Client: The target is PhnA, a bacterial protein. Where does my 75-residue minibinder sit on it?

Target sequence: MNEKEIFARANNKCELCESEENLTVYEVYKSDDNDGYALLCDKCLSQIESQNYDENHFNCLNNAMWSEVPTVKILSYKIWKALGRSDMTDMMYLTDEEMAVANKTEEVVKDANGNILKAGDSVSVIKDLEVKGAGKTIKRGTVVKNIRMCDVDGHVSCKVDGIGQVYLKTEFLKKI

Starting binder: SPLSPAVREFLAKHSLSFLEYALERLRADQSEARLLEVVREFLEQNGFERFSEEDKAQLIEVLMQALRRRFERNR

Computed backbone of the complex, before any changes:
Amino acid sequence: MNEKEIFARANNKCELCESEENLTVYEVYKSDDNDGYALLCDKCLSQIESQNYDENHFNCLNNAMWSEVPTVKILSYKIWKALGRSDMTDMMYLTDEEMAVANKTEEVVKDANGNILKAGDSVSVIKDLEVKGAGKTIKRGTVVKNIRMCDVDGHVSCKVDGIGQVYLKTEFLKKI
Amino acid sequence: SPLSPAVREFLAKHSLSFLEYALERLRADQSEARLLEVVREFLEQNGFERFSEEDKAQLIEVLMQALRRRFERNR
């Protein structure tokens, strides 16, 4: 599915709240058919990425949860689950495959001490790490702020001064 | 199979009131037969007869699934 097709499917609106402003194509899950994308406004997207959901804003899911689009159903389910709304997830009509995708977290990524890492957290590096291809080393004790989640298992995306954006294994990180 | 537009519209409008209705009536008896009785009562009060036979089957399936999940989780 290309971006033009996603906009057409969404009727040029956020597929969760129907806002027409500041729309971004967002990857909800990886799919061999390239159909794991949803069109989202800034408000929905920022809350999804931070996992800090405003329950009043997400009343829009009362409609979106019934979408025929698998990606929109999966996303609605994940948000309801994060809000603790089992009354809502109990009513959702997902196939076994869609449910498997919805429940395949994002494995909760944990630092070296077992603390959960989320986007926006700060971490320190607990040993010298060599950056492949750059010939540079990230020294033990280096602090990285504002980490981002990524799709590489056991890694977070980090912007390191003097090196750039890199994926670091969370087993070598300590949440500050 | 995908839910028809008419079924989706009904569920978006009525799902929350359905849960309230059902939970008040299922305190003592949560047998499969009782669940179906409550589902059919709610649907008949909300225009069930106007749906196609396929849509009726979808409505029953979705609402029965919701109740089964609710009471299995709360054991």
């Amino acid at each position: 599915m290309n971006e033009k097709e996603i906009f057409a499917r969404a009727n040029n609106k956020c597929e969760l709240c129907e806002s027409e402003e500041n729309l971004t194509v967002y990857e909800v899950y990886k799919s061999d058919d390239n159909d794991g994308y949803a069109l989202l406004c800034d408000k929905c997207l920022s809350q999804i990425e931070s996992q800090n959901y405003d329950e009043n804003h997400f009343n829009c899911l009362n409609n979106a949860m019934w979408s025929e689009v698998p990606t929109v159903k999966i996303l609605s389910y994940k948000i309801w689950k994060a809000l603790g709304r089992s009354d809502m997830t109990d009513m959702m009509y997902l196939t076994d495959e869609e449910m498997a995708v919805a429940n395949k977290t994002e494995e909760v990524v944990k630092d070296a001490n077992g603390n959960i890492l989320k986007a926006g957290d700060s971490v320190s590096v607990i040993k010298d790490l060599e950056v492949k291809g750059a010939g540079k080393t990230i020294k033990r004790g280096t602090v990285v702020k504002n980490i981002r989640m990524c799709d590489v298992d056991g890694h977070v995306s980090c912007k390191v001064d003097g090196i750039g954006q890199v994926y670091l294994k969370t087993e070598f990180l300590k949440k500050i | 199979s995908p839910l028809s537009p008419a079924v989706r519209e009904f569920l978006a409008k009525h799902s929350l009131s359905f849960l309230e209705y059902a939970l008040e009536r299922l305190r003592a008896d949560q047998s499969e037969a009782r669940l179906l009785e409550v589902v059919r009562e709610f649907l008949e009060q909300n225009g069930f007869e106007r749906f196609s036979e396929e849509d009726k089957a979808q409505l029953i399936e979705v609402l029965m699934q919701a109740l089964r999940r609710r009471f299995e989780r709360n054991r």

Consultant: On a site with two parts, one running from target Asn62 through Trp66 to Glu68, the other including Asp90, Met91 and Tyr93. The binder covers it mainly with helices 1 and 3. All the complexes are computed models, and the binding outcomes are predictions drawn from them, with nothing measured. Each variant is compared with the baseline, the best design so far.

Client: What does Arg8 to Glu do in binder helix 1?

Consultant: It is predicted to bind far worse. Arg8 forms a salt bridge with target Glu68 and a hydrogen bond to the Trp66 backbone. The variant cannot be placed reliably, perhaps because glutamate would repel Glu68 and cannot donate that bond.

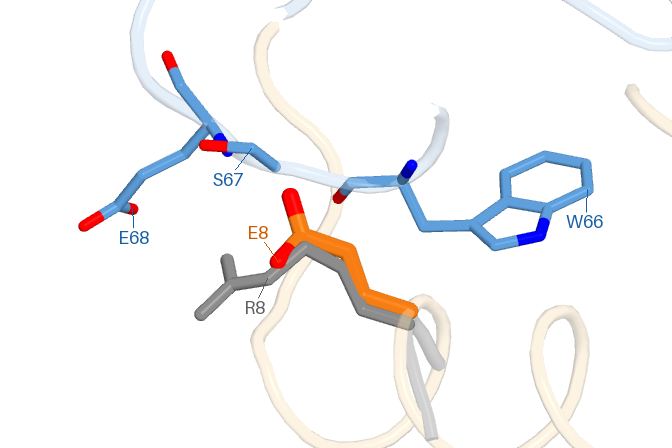
Arg8 to Glu, with the old side chain gray, the new one orange, and target Trp66, Ser67 and Glu68 blue. Each close-up shows one of several predicted models, with close polar atoms joined by dashes; the text counts only contacts that most of the models share.

Client: And Ala12 to Leu, one turn along?

Consultant: Predicted binding is weaker. Alanine touches target Asn63, whereas leucine leans on Trp66. Binder Val62 loses its own contact with Trp66 and the Arg8 salt bridge opens, which new contacts elsewhere apparently do not offset.

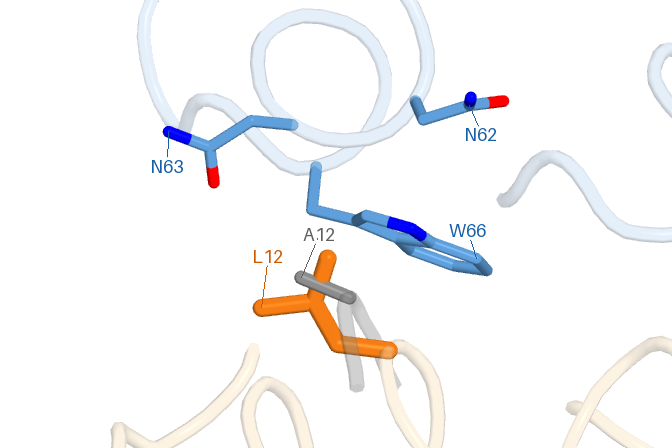
Ala12 to Leu beside target Asn62, Asn63 and Trp66.

Client: What about Arg70 to Ile in helix 3?

Consultant: That gives a predicted gain and becomes the baseline. Arginine only grazes target Asp90, while isoleucine rests against it, so a compact side chain may fit more closely. Binder Ser15 also moves its contact to target Trp66, and Phe18 takes over from Leu19 against target Met91.

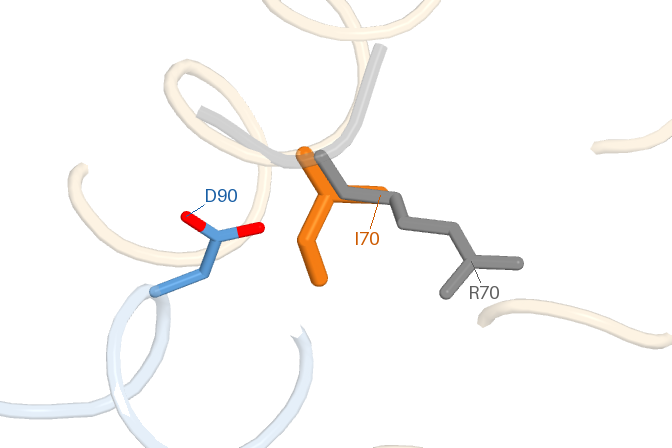
Arg70 to Ile next to target Asp90.

Client: Val62 to Ile, in the same helix?

Consultant: The modelled interface deteriorates. Valine touches both target Trp66 and Tyr93, but isoleucine keeps only Tyr93, and binder Ser15 loses Trp66 too. The space between the rings may favor the smaller residue.

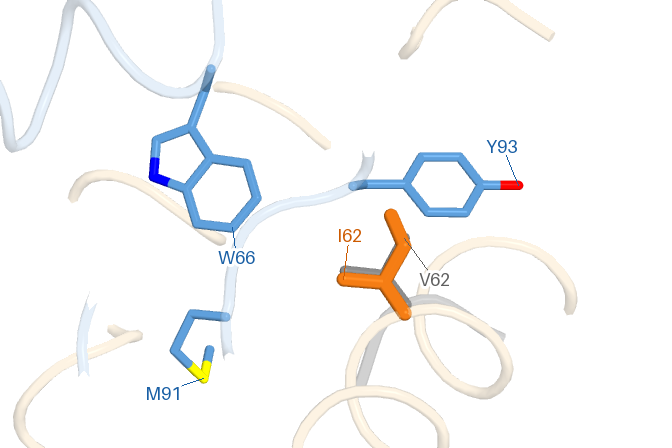
Val62 to Ile with target Trp66, Met91 and Tyr93.

Client: How does Ile70 to Pro fare?

Consultant: It is expected to be a much weaker binder. Isoleucine lies against target Asp90, while the proline variant has no dependable binding arrangement. Proline lacks a backbone amide hydrogen and may disrupt helix 3 here.

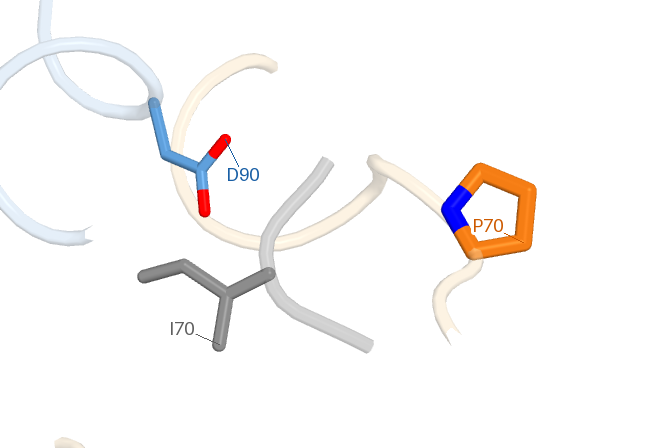
Ile70 to Pro near target Asp90, with the variant overlaid on the earlier pose.

Client: What happens with Val62 to Arg?

Consultant: A large predicted loss. Arginine gives up valine's contacts with target Trp66 and Tyr93 and pairs with Glu68, which loses its bridge to binder Arg8. The design seems to sacrifice nonpolar packing merely to exchange one salt bridge for another.

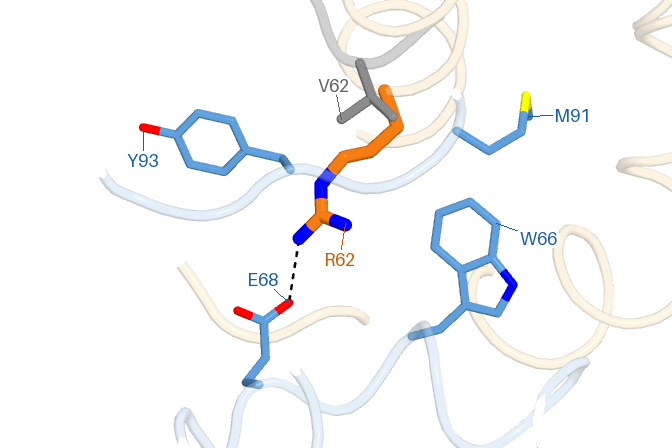
Val62 to Arg among target Trp66, Glu68 and Tyr93.

Client: And Leu3 to Phe, in the binder's opening loop?

Consultant: It is predicted to bind worse. Leucine meets target Tyr93, whereas phenylalanine meets Trp66. The Arg8 salt bridge goes, as do the contacts of binder Ser15 and Leu16 with target Trp66 and Met88, suggesting that the ring unsettles helix 1.

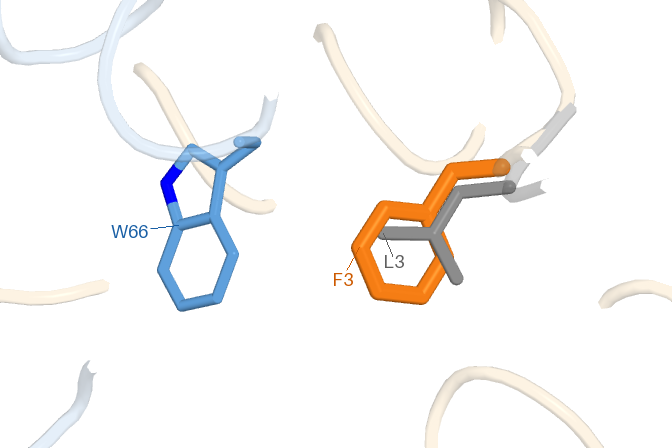
Leu3 to Phe by target Trp66, with the old binder overlaid on the new pose.

Client: What about Glu61 to Leu in helix 3?

Consultant: Predicted binding is about the same, so Glu61 stays. Both side chains lie against target Tyr93, but only glutamate hydrogen-bonds to it. That bond may add little, as is common when water competes for the same groups.

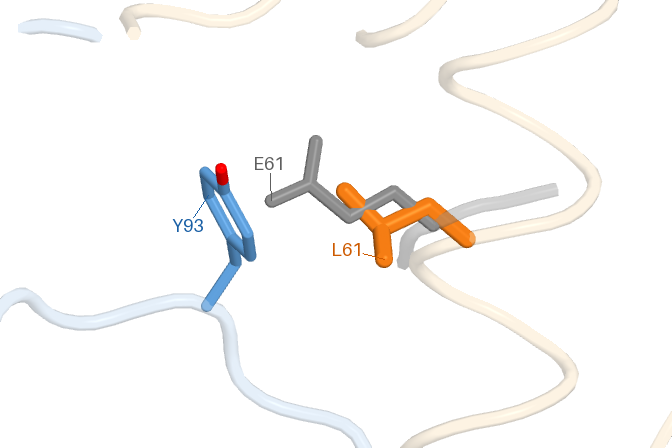
Glu61 to Leu alongside target Tyr93.

Client: Ala66 to Pro, further along that helix?

Consultant: There is no appreciable predicted change, and alanine is kept. Proline preserves the contact with target Met91. The Arg8 salt bridge is lost, but Arg8 gains a bond to the target Asn63 backbone. The contacts do not explain why the helix tolerates proline here.

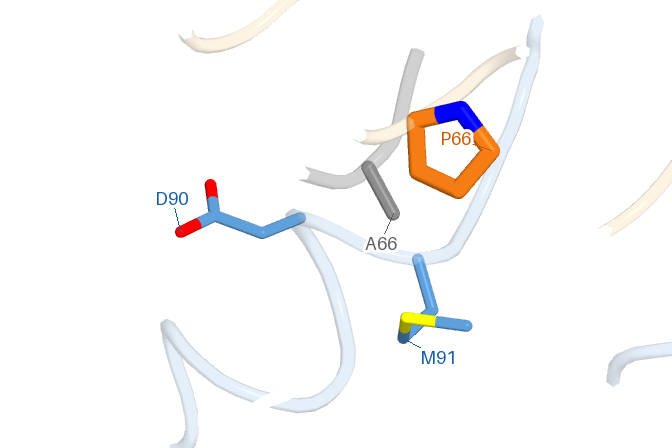
Ala66 to Pro with target Asp90 and Met91.

Client: How about Arg69 to Phe, also in helix 3?

Consultant: The modelled interface deteriorates sharply. Arginine lies along target Asp90 and hydrogen-bonds to the Met92 backbone. Phenylalanine touches Met92 and Tyr93 without that bond, and the binder shifts, losing the Arg8 salt bridge and Phe18's contact with target Met91.

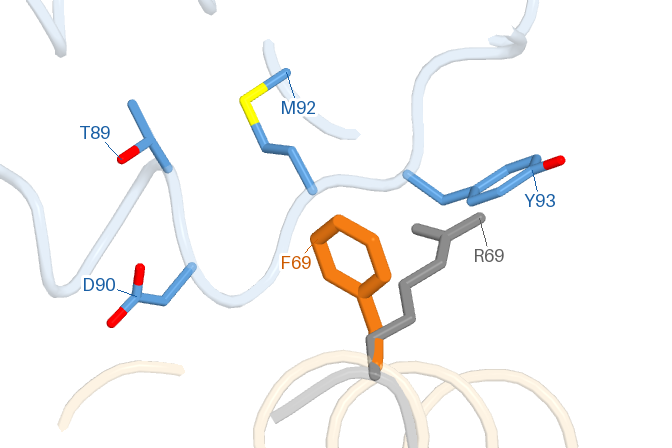
Arg69 to Phe near target Asp90, Met92 and Tyr93, with the old binder overlaid on the new pose.

Client: And Arg69 to Trp?

Consultant: It is predicted to bind about as well as the baseline, which keeps arginine. The binder shifts with similar losses, but tryptophan retains the bond to the target Met92 backbone while touching Tyr93. Arginine and tryptophan have side-chain donors and phenylalanine has none, so this bond probably matters more than the charge.

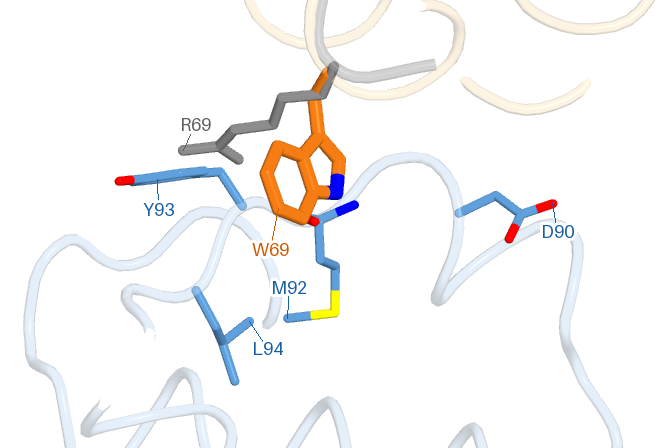
Arg69 to Trp near target Asp90, Met92 and Tyr93, with the old binder superimposed on the new pose.

Client: What does Leu11 to Met do in helix 1?

Consultant: The modelled interface improves, and Met11 joins Ile70 in the baseline. Like leucine, methionine sits against target Trp66, and binder Leu3 now reaches that ring too. The flexible, unbranched chain may let the group settle more snugly.

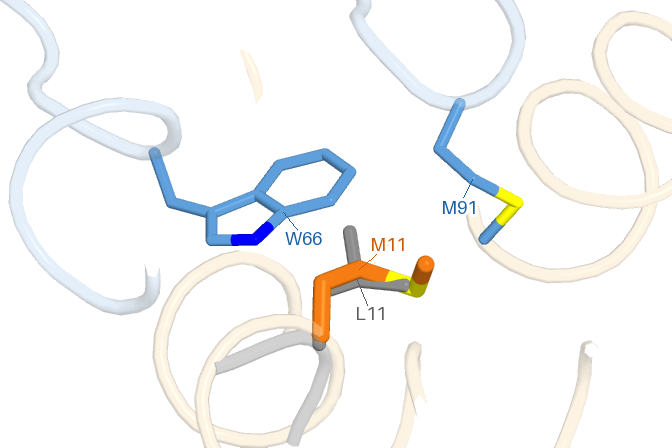
Leu11 to Met beside target Trp66 and Met91.

Client: Ser15 to His, a turn further on?

Consultant: This is expected to be a stronger binder, and the mutation is carried forward. Serine touches only target Trp66. Histidine hydrogen-bonds to Asn62 and Trp66 and nestles against both, as well as Met65 and Met88. Its ring appears to fill a hollow while satisfying the polar groups there.

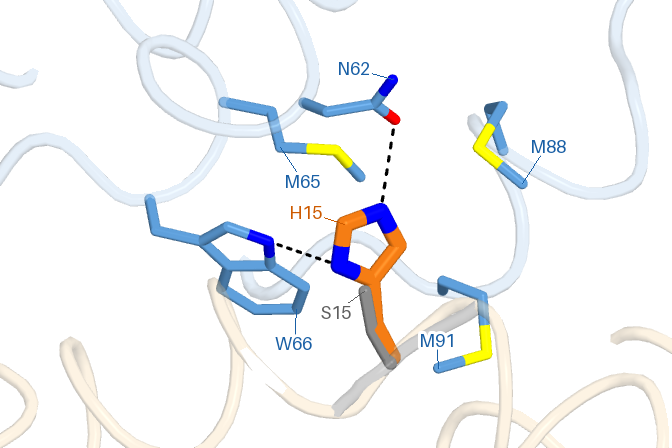
Ser15 to His among target Asn62, Met65, Trp66 and Met88.

Client: What about Ala12 to Tyr?

Consultant: That brings a predicted loss. In this baseline Ala12 touches target Trp66, while tyrosine contacts Asn63 instead. Its ring may be too bulky to take alanine's place.

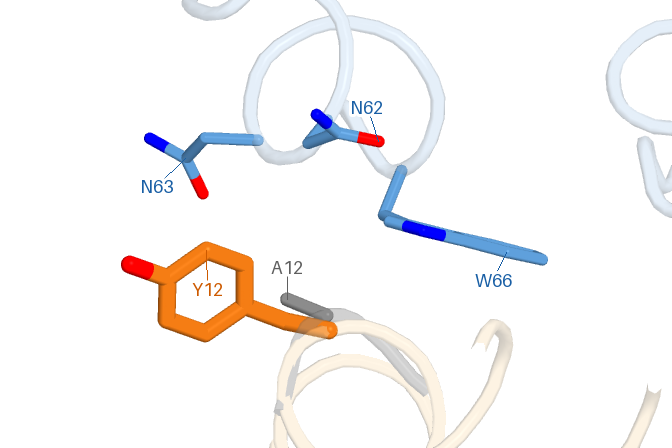
Ala12 to Tyr with target Asn62, Asn63 and Trp66.

Client: Ala12 to Lys?

Consultant: Predicted binding is essentially unchanged, so alanine stays. Lysine keeps the contact with target Trp66, plausibly through its hydrocarbon stem, but its charge gains no salt bridge.

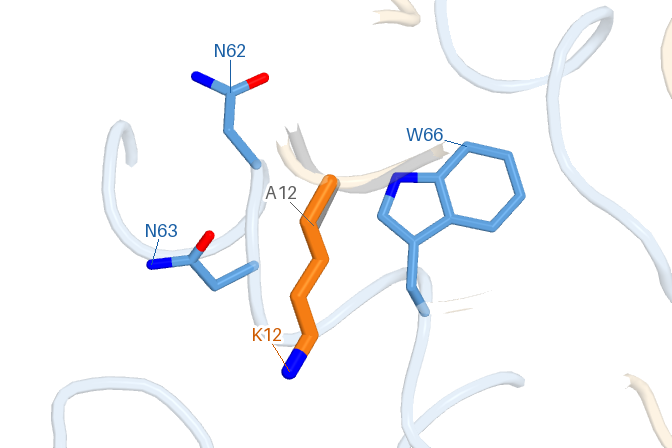
Ala12 to Lys near target Asn62, Asn63 and Trp66.

Client: And Ala12 to Ile?

Consultant: It gives neither a predicted gain nor a loss, and is not adopted. Isoleucine holds on to target Trp66 and adds Asn63, to no evident benefit. Leucine fares worse on an earlier baseline, so size alone does not explain this position.

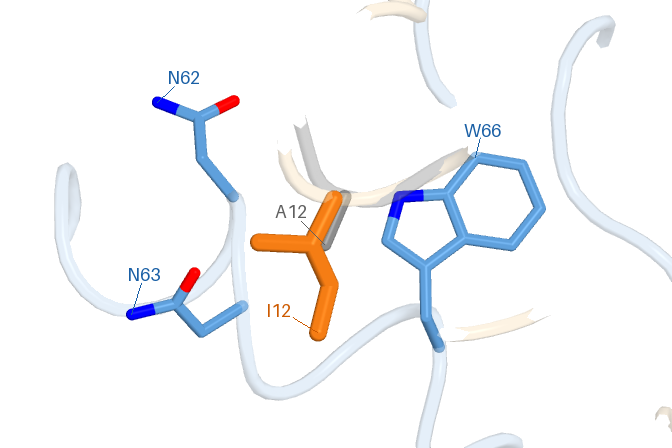
Ala12 to Ile next to target Asn62, Asn63 and Trp66.

Client: How does His15 to Tyr turn out?

Consultant: Predicted binding is far weaker. Tyrosine keeps histidine's packing partners and the bond to target Asn62, and even reaches Met91. However, the hydrogen bond to Trp66 disappears, as does binder Leu3's contact with that ring. A precise polar fit seems to count for more here than extra bulk.

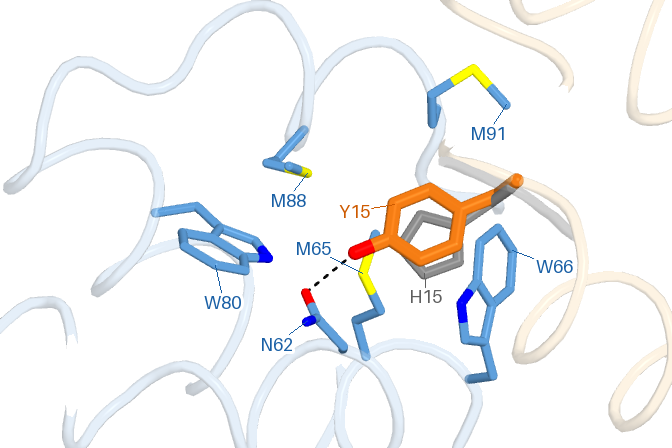
His15 to Tyr among target Asn62, Met65, Trp66, Met88 and Met91.

Client: Which design comes out best overall?

Consultant: The one combining Arg70 to Ile, Leu11 to Met and Ser15 to His. It is predicted to bind far better than the start, and its interface is modelled with confidence.

Final binder: SPLSPAVREFMAKHHLSFLEYALERLRADQSEARLLEVVREFLEQNGFERFSEEDKAQLIEVLMQALRRIFERNR

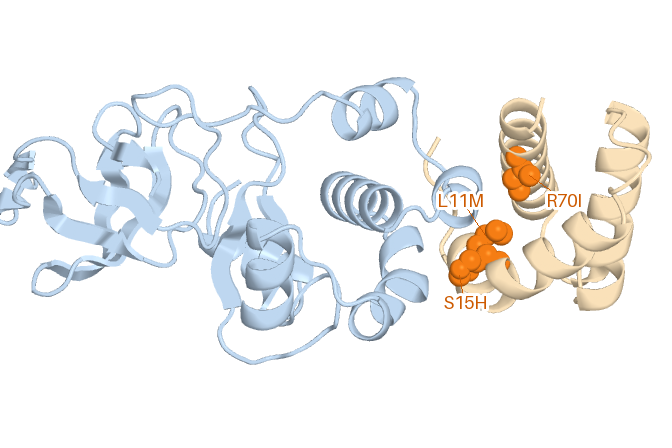
The final complex, with the target pale blue, the binder pale orange, and the Met11, His15 and Ile70 side chains as orange spheres.

Client: So what does this target want from a binder?

Consultant: The predictions favor close packing around target Trp66, supplied by binder Leu3, a flexible Met11, and His15, a compact ring that bonds to both target Asn62 and Trp66. Alanine suffices at binder position 12. Arginine suits position 8, facing target Glu68, although some variants lose that salt bridge without a predicted penalty.

On helix 3, they favor a small nonpolar Val62 against target Tyr93, a hydrogen-bond donor at position 69 for the target Met92 backbone, and isoleucine at 70 beside target Asp90, which also pairs with binder Arg73. They argue against glutamate at binder position 8, phenylalanine at 3 or 69, leucine or tyrosine at 12, tyrosine at 15, larger side chains at 62, and proline at 70.